# Substitutions at the interface of a nanobody with adenylate kinase

The starting design is a 120-residue nanobody modelled against adenylate kinase from Pentapetalae. All structures and outcomes described here are computational predictions, and none has been tested experimentally.

Target sequence: MFTCLLIGGPGSGKGTQCAKIVETFGHVHLSAGELLRRELISNSECAAMILNTIKEGKIVPSEVTVKLIQKEMESIDNHKFLIDGFPRNEENRKAFEKIIRADPDVVLFFDCPEEEMVKRVLNRNEGRVDDNKETVKKRLEVFYASHLPVINYYSQKGKLYKIEAVGTEDEIFERVRPVFAAFEV

Starting nanobody: EVQLVESGGGLVQAGGSLRLSCAASGFNVSSHAMDWYRQAPGKQRVVVASISEDDKILYSNSVKGRFTISRDNAKNTVYLQMNSLKPEDTAVYYCAAARDFDYQRRHLYWGQGTQVTVSS

Folding the sequences together gives this model.
Amino acid sequence: MFTCLLIGGPGSGKGTQCAKIVETFGHVHLSAGELLRRELISNSECAAMILNTIKEGKIVPSEVTVKLIQKEMESIDNHKFLIDGFPRNEENRKAFEKIIRADPDVVLFFDCPEEEMVKRVLNRNEGRVDDNKETVKKRLEVFYASHLPVINYYSQKGKLYKIEAVGTEDEIFERVRPVFAAFEV
Amino acid sequence: EVQLVESGGGLVQAGGSLRLSCAASGFNVSSHAMDWYRQAPGKQRVVVASISEDDKILYSNSVKGRFTISRDNAKNTVYLQMNSLKPEDTAVYYCAAARDFDYQRRHLYWGQGTQVTVSS
């Protein structure tokens, strides 16, 4: 089993690079947000519990999300996984290690200067008055506050690969490619 | 301030069609996962259709093939086209927006709902 965790803030280009990794190397993309959306729409007992948690103003427990990830991983024959949108904080990371009982092989961090991320986010939403420089900067502050401990943890374990997310999508992918090429047979 | 306003509900005969609209303000619909929920009398509110920030669409089995969710970023509006309506589709329909951290956040934004009534 191979697992790569993808970390990147809004405007970092993480989604585009994830698509290129899938196209080039054939990994299975697992989105934590998508798995949660699928569970909510399934009308399961788990979906009812998740919806009740949300109605009570509570955050969905990390263990629920990790178990959805684990279930999806177990259901798929191709065990080369890209996990997107998770972990977002230390509680997520701890639950992942506790339940999955394995370290990721790679943690890929798309490092992009704040100014570039702001520019990319604003350009994507051209003509929208609701996104402005200050609201985007606030979103980035929240992102870094929650993700930095996770980034530091995996950096200290020698699992973190920091990708300079500046330049064209192809230029960025050429920095990504060597990380994954080392795991091809 | 974030606001979601649903419209387009009403009374329709079984087999008919309706198009619901959800006009958003205070954020861009393109930057959030947008959901349609429904709540039938005496039932829990459930998700029937969802469109992600990157346009990945999911439907509940009960509406798959009959309902279509779409997004118009220029009008900052989400739609639910409901075809082949059945009496069991009778419910209040709610538009909802979820933040970037879907699994760690509440659905923080709800509309007031629009009533859909399907007569047999």

Numbering is sequential along each chain, and residues belong to the nanobody unless marked as the target's. Framework residues Tyr37 and Gln44 rest on target Leu51, and Val47 on target Leu40 and Ile41. In CDR2, Ser50, Lys56 and Leu58 gather around target Arg37. CDR3 sets Tyr103 against target Leu36, Thr65, Phe86 and Arg88, and His107 against target Ile54. This design is the first running best.

## CDR3 and its neighbouring loops

The first mutant combines Gly26Asn, Asn28Lys, Ser50Glu and Phe101Glu, and its predicted binding is weaker. Glu50 replaces the serine's hydrogen bond to target Arg37 with a salt bridge, but Lys56 loses its backbone hydrogen bond to that arginine. The other new residues only graze the target and probably offer little compensation.

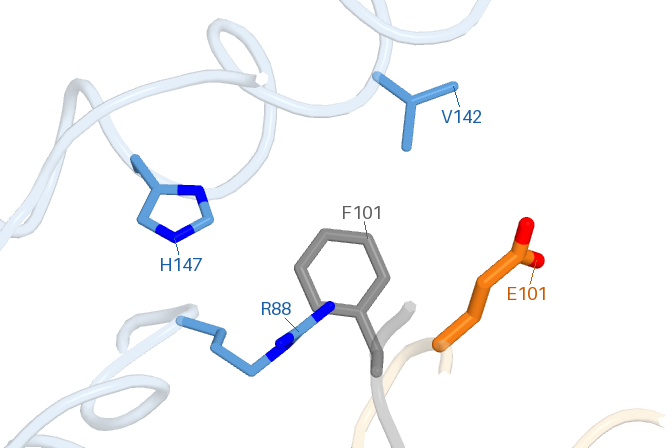
Phe101Glu near target Arg88, Val142 and His147, with the old side chain gray, the new one orange and target residues blue. Here and below, any dashes link polar atoms that lie close in one sampled model; the text follows the consensus of the predictions, so the two can differ.

Phe101Glu paired with Leu108Ile is superior by the score. Where Phe101 only brushed target Arg88, Glu101 forms a salt bridge with target Arg139. Ile108 finds a hydrophobic partner, target Ile54, that the leucine lacked, and Asn28 now hydrogen-bonds to the backbone of target Glu126 and Gly127. Either substitution could account for the gain, and both are carried forward.

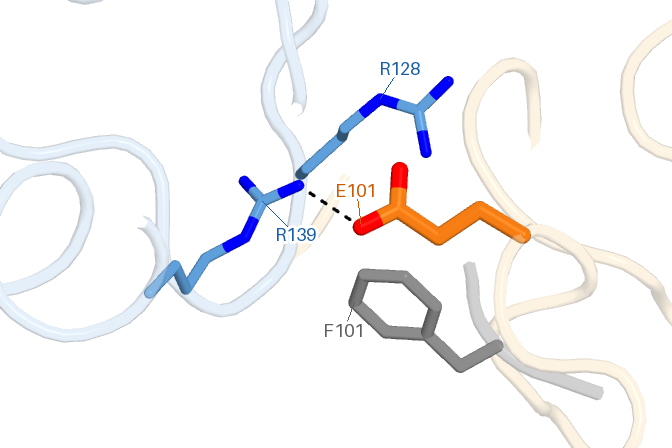
Phe101Glu with target Arg128 and Arg139, the old binder superimposed on the new pose.

With Glu53Lys and Leu58Trp, predicted binding is greatly reduced. No reliable pose emerges, so only the former contacts offer clues. The charge reversal removes a salt-bridge partner for target Arg128, and tryptophan may be too large for the site Leu58 occupies against target Arg37, Arg38 and Ile41.

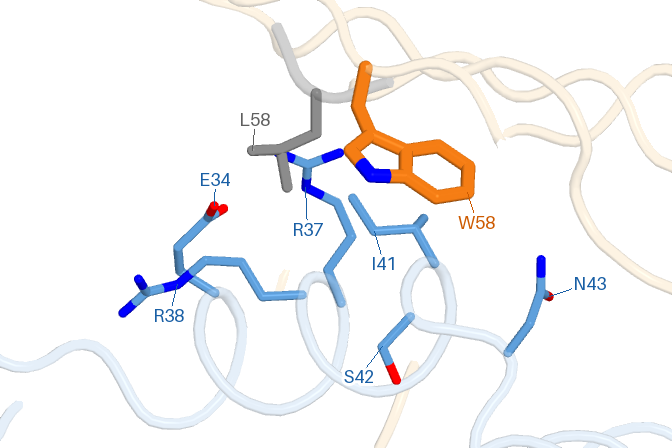
Leu58Trp near target Arg37, Arg38 and Ile41.

Glu101Asp, Asp102Gly, Tyr103Thr and Gln104Gly together leave predicted binding about the same. The pose shifts, giving up the salt bridges from positions 101 and 102 and the broad packing of Tyr103. New contacts may offset this, as Asp100 pairs with target Arg88 and Trp110 meets target Lys55. The running best is retained.

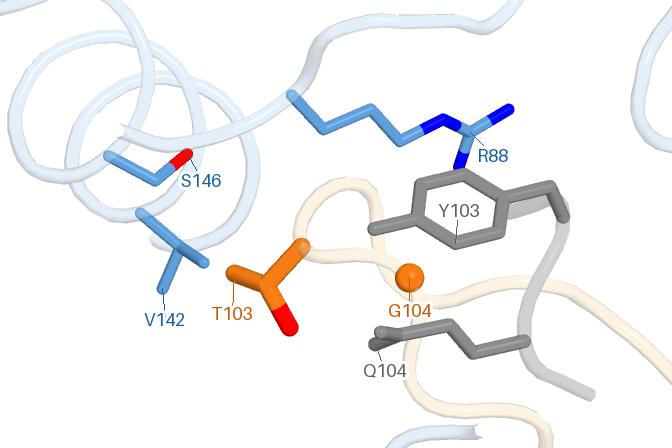
Tyr103Thr and Gln104Gly with target Arg88, Val142 and Ser146, the old binder superimposed on the new pose.

The mutant carrying Glu53Lys, Tyr103His and Gln104Gly is expected to be a stronger binder. In a shifted pose, His103 lies against target Val142 and makes a backbone hydrogen bond to target Asn89. Asp102 takes over from Glu101 as the partner of target Arg139 and also touches target Phe143. The rearrangement, perhaps eased by glycine's flexibility, apparently outweighs losing the Glu53 salt bridge and the Gln104 hydrogen bond to target Val60. All three substitutions are kept.

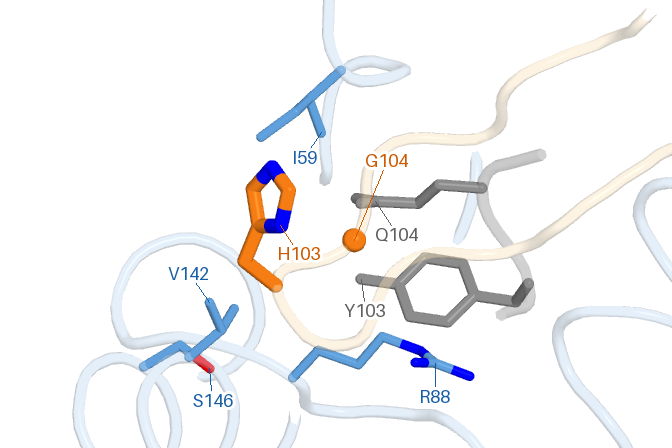
Tyr103His and Gln104Gly with target Ile59, Arg88 and Val142, the old binder superimposed on the new pose.

Leu58Asn, Asp102Tyr and Gly104Phe give a mutant far inferior by the score. It cannot be placed on the target with confidence. Possible causes include the loss of leucine's hydrophobic surface, removal of the charge facing target Arg139, and crowding at position 104.

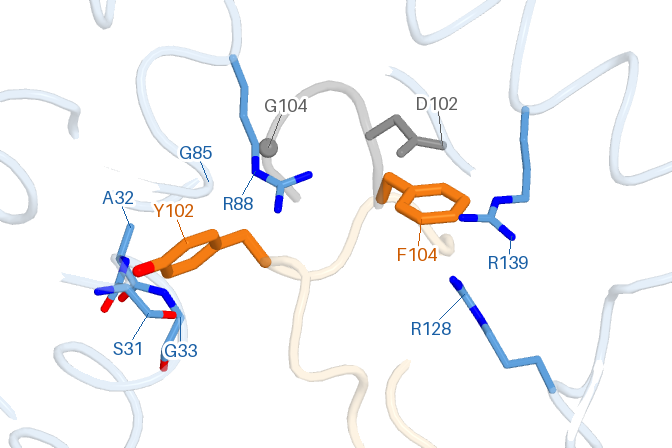
Asp102Tyr and Gly104Phe overlaid on the earlier design's pose, near target Arg88, Arg128 and Arg139.

Predicted binding is weaker with Asn28Ala, Tyr59Phe and His103Tyr. The pose moves, and residue 103 leaves target Asn89 and Val142 for target Leu36, Arg37 and Leu40. Asp102 loses its hold on target Arg139 and Phe143, while Ala28 lacks the amide that bonded to target Glu126. Position 59 remains marginal.

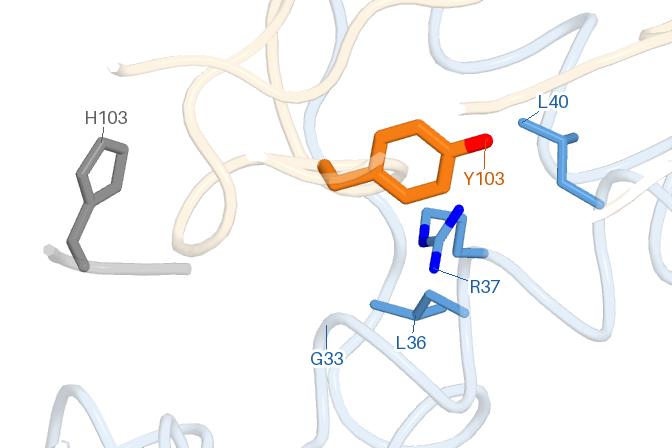
His103Tyr with target Leu36, Arg37 and Leu40, the old binder superimposed on the new pose.

## CDR1, CDR3 and the helix bearing target Arg37

Introducing His32Tyr and Ala33Trp reduces predicted binding. The larger rings turn glancing contacts into packing, Tyr32 against target Arg128 and Trp33 against target Arg37. However, Lys56 trades its backbone hydrogen bond to target Arg37 for a salt bridge with target Glu34, and Arg105 leaves target Gly57. These losses may cost more than the rings supply.

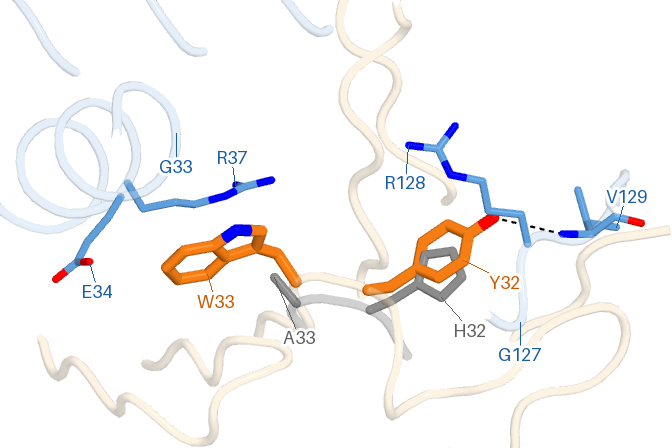
His32Tyr and Ala33Trp near target Glu34, Arg37 and Arg128.

The combination of Asn28Thr, Lys56Ser, Glu101Asp and Arg106Tyr is inferior by the score. Tyr106 still meets target Ile54 but lacks the arginine's contacts with target Gly33 and Leu36. Hydrogen bonds from positions 28, 101 and 103 also disappear. New links from Ser56 to target Arg37 and from Asp100 to target Arg88 seem insufficient in return.

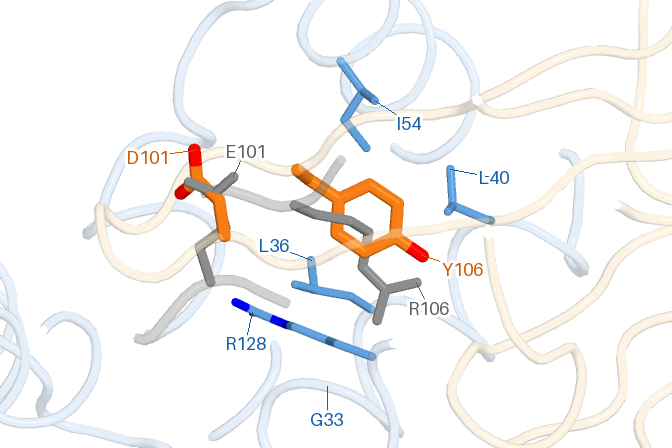
Arg106Tyr and Glu101Asp near target Leu36, Ile54 and Arg128.

A mutant with Asn28Ser, Ser31Arg, Leu58Glu and Gly104Trp is expected to be a much weaker binder. Its placement is too uncertain for contacts to be assigned. It alters CDR1 residues that touched target Glu126, puts a charge where leucine met target Ile41, and adds bulk at position 104, any of which could be responsible.

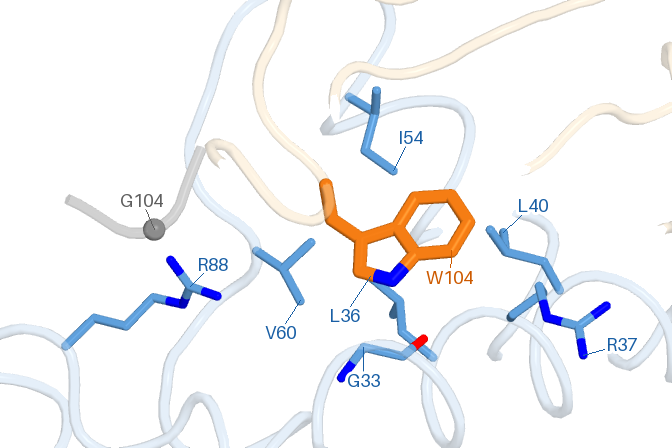
Gly104Trp overlaid on the earlier design's pose, near target Leu36, Val60 and Arg88.

When His32Tyr and Ala33Trp are joined by Ala98Leu and Arg106Ile, predicted binding is improved. Tyr32 again lies on target Arg128, and Trp33 now reaches target Leu40 as well as Arg37. Ile106 keeps only the arginine's contact with target Ile54, a natural partner for an aliphatic side chain, and Asp100 pairs with target Arg88. Because the aromatic pair alone is unfavorable in the same background, Leu98, Ile106 or both make the difference. Leu98 has no stable target contact, so any effect it has is probably indirect. All four enter the running best.

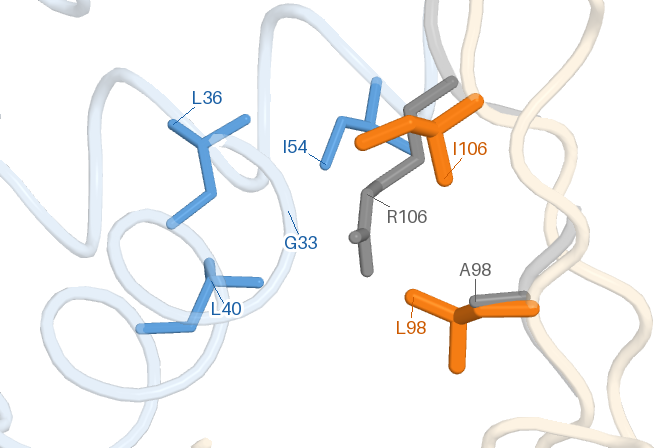
Arg106Ile and Ala98Leu with target Leu36, Leu40 and Ile54.

## The loop around target Gly127 and the rest of the binding face

Predicted binding is far weaker with Asn28Gln, Ser31Asn, Ser52Arg and Gly104Ala. Asn28 and Ser31 had hydrogen-bonded to the target backbone at Asn125 and Glu126, whereas their longer replacements merely skim target Gly127. The backbone bonds from Gly26 to target Val129 and from Phe27 to target Gly127 also break. New salt bridges from Arg52 and Lys56 to target Glu34 do not appear to compensate.

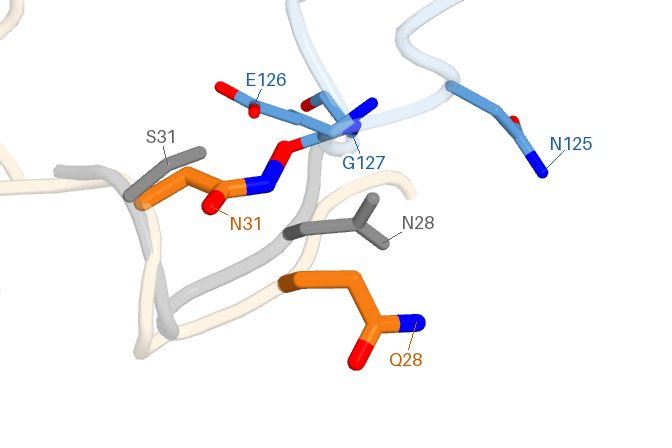
Asn28Gln and Ser31Asn beside target Asn125, Glu126 and Gly127.

Lys56Tyr with Arg99Glu leaves predicted binding essentially unchanged. Glu99 converts a like-charge approach to target Arg128 into a salt bridge, and Tyr56 preserves the backbone hydrogen bond to target Arg37. Residues 26 to 28 lose their backbone pairing with the target loop, which may cancel the electrostatic benefit. Neither substitution is kept.

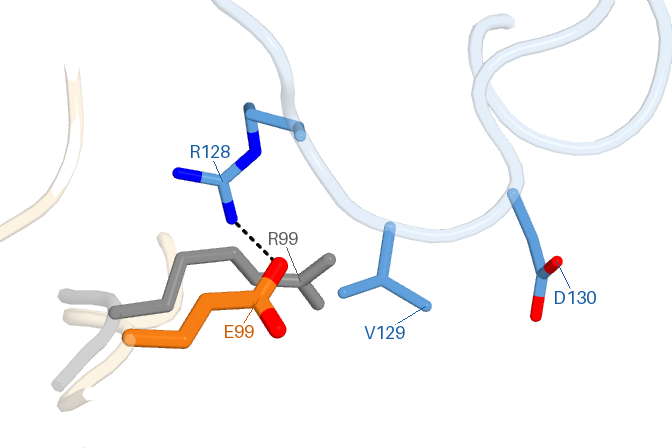
Arg99Glu beside target Arg128, Val129 and Asp130.

The Tyr32Phe, Ile51Val and Ile108Phe mutant is far inferior by the score. Phe32 still rests on target Arg128, Phe108 touches target Leu51 in addition to Ile54, and position 51 loses only a faint contact. These local changes do not explain so large a drop. Elsewhere, Phe27 and Asn28 lose contacts with target Gly127, and Trp33 with target Leu40.

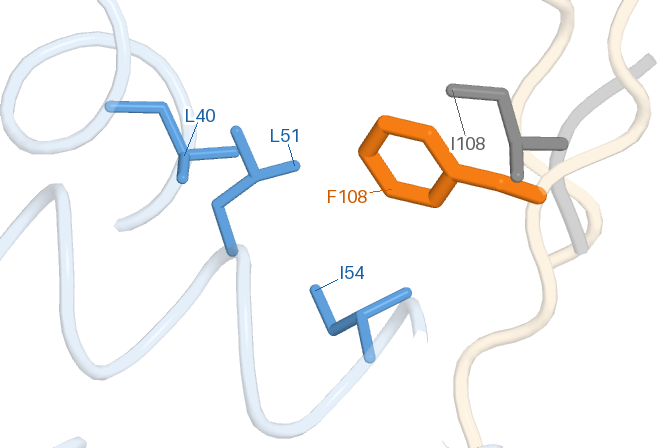
Ile108Phe near target Leu40, Leu51 and Ile54.

Asn28Arg, Lys56Glu and Gly104Tyr are expected to yield a weaker binder. Tyr104 nestles among target Ala32, Leu36, Thr65, Phe86 and Arg88, and hydrogen-bonds to the backbone of target Val60 and Gly85. Meanwhile, residues 26 to 28 lose their hydrogen bonds to the target loop, so extensive packing in one place may be outweighed by losses in another.

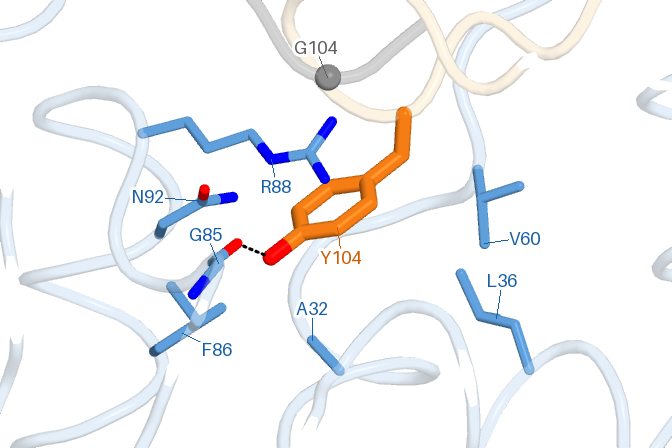
Gly104Tyr among target Leu36, Val60, Gly85, Phe86 and Arg88.

Predicted binding holds about level with Asn28Thr, Trp33Thr, Lys53Glu and Ile57Pro. Thr28 keeps a backbone link to the loop, through target Gly127, while Val2 and Tyr32 gain contacts with target Val129. Thr33 gives up the tryptophan's packing, perhaps offset by Ser50 settling against target Arg37. Positions 53 and 57 make little or no contact. The running best stands.

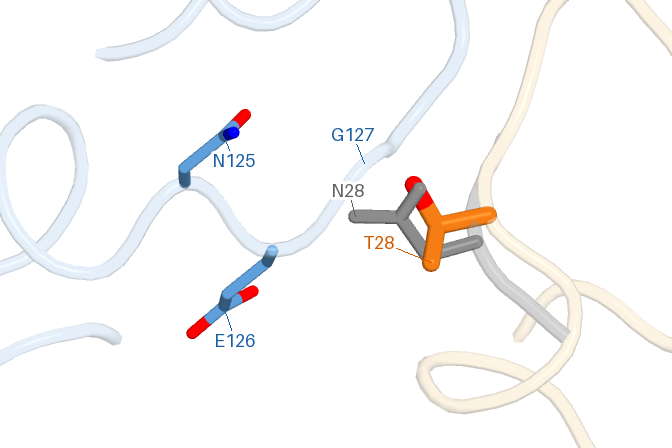
Asn28Thr beside target Asn125, Glu126 and Gly127.

With Ser50Tyr, Lys56Glu and Asp100Gln, predicted binding is sharply reduced. Tyr50 leans on target Arg37, but the hydrogen bonds to it from positions 50 and 56 vanish, although Asp35 gains a salt bridge there. Neutral Gln100 hydrogen-bonds to target Arg88 without the aspartate's charge pairing, and CDR1 again loses backbone bonds.

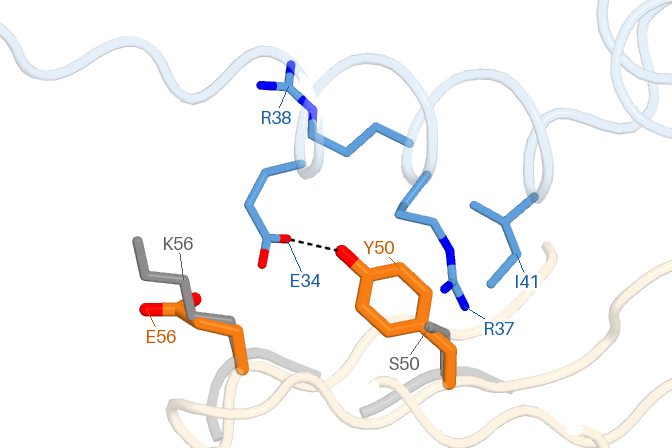
Ser50Tyr and Lys56Glu near target Glu34, Arg37, Arg38 and Ile41.

Asn28Arg, Ser50Pro, Leu58Phe and Tyr59Leu make predicted binding much weaker. Proline has neither a hydroxyl nor a backbone NH, and the hydrogen bonds from position 50 to target Arg37 are lost. Phe58 retains target Ile41 but not target Arg37 or Arg38. Gly26 and Phe27 also lose their pairing with the target loop.

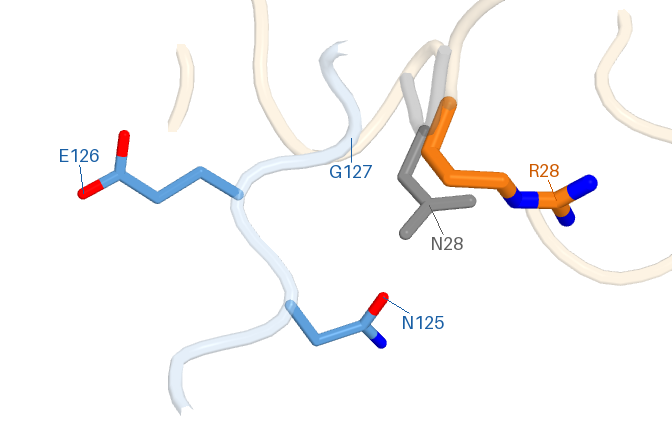
Asn28Arg beside target Asn125, Glu126 and Gly127.

## The interface as a whole

The best design overall carries His32Tyr, Ala33Trp, Glu53Lys, Ala98Leu, Phe101Glu, Tyr103His, Gln104Gly, Arg106Ile and Leu108Ile. Its predicted binding is far stronger than that of the starting design, and its interface is modelled with confidence.

Final nanobody: EVQLVESGGGLVQAGGSLRLSCAASGFNVSSYWMDWYRQAPGKQRVVVASISKDDKILYSNSVKGRFTISRDNAKNTVYLQMNSLKPEDTAVYYCAALRDEDHGRIHIYWGQGTQVTVSS

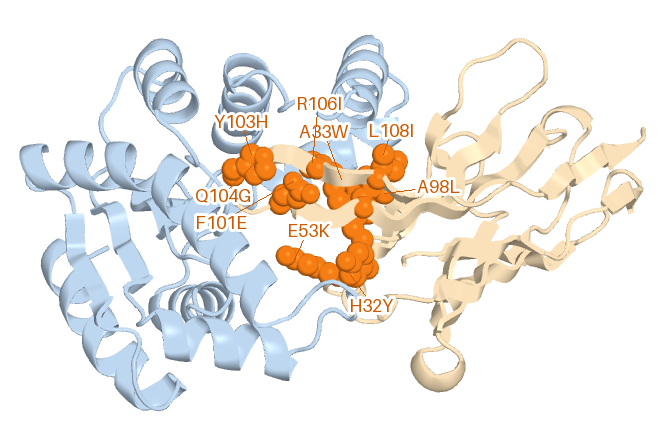
The final complex, with the target pale blue, the nanobody pale orange and side chains that differ from the start as orange spheres.

Because substitutions come in groups, preferences at single positions are inferences. The predictions favor an acidic stretch in CDR3, with Asp100 facing target Arg88 and Asp102 facing target Arg139, followed by His103 against target Val142 and glycine at 104. They also favor hydrophobic side chains on the target helices: Ile106 and Ile108 on target Ile54, Tyr37 on target Leu51, and Val47 on target Leu40 and Ile41.

Around target Arg37, the favored arrangement is a small hydrogen-bonding serine at 50, leucine at 58 and a backbone bond from position 56. CDR1 is best placed along target Asn125 to Val129, held by its own backbone and by the short polar side chains of Asn28 and Ser31. Aromatic residues at 32 and 33 are favored only alongside the substitutions at 98 and 106, and Trp33 appears replaceable.

The predictions argue against replacing Ser50 or Leu58, or enlarging Gly104, since every mutant that does so is inferior by the score. They likewise offer no reward for extra bulk or salt bridges gained at the expense of CDR1's backbone pairing or the hydrogen bonds to target Arg37.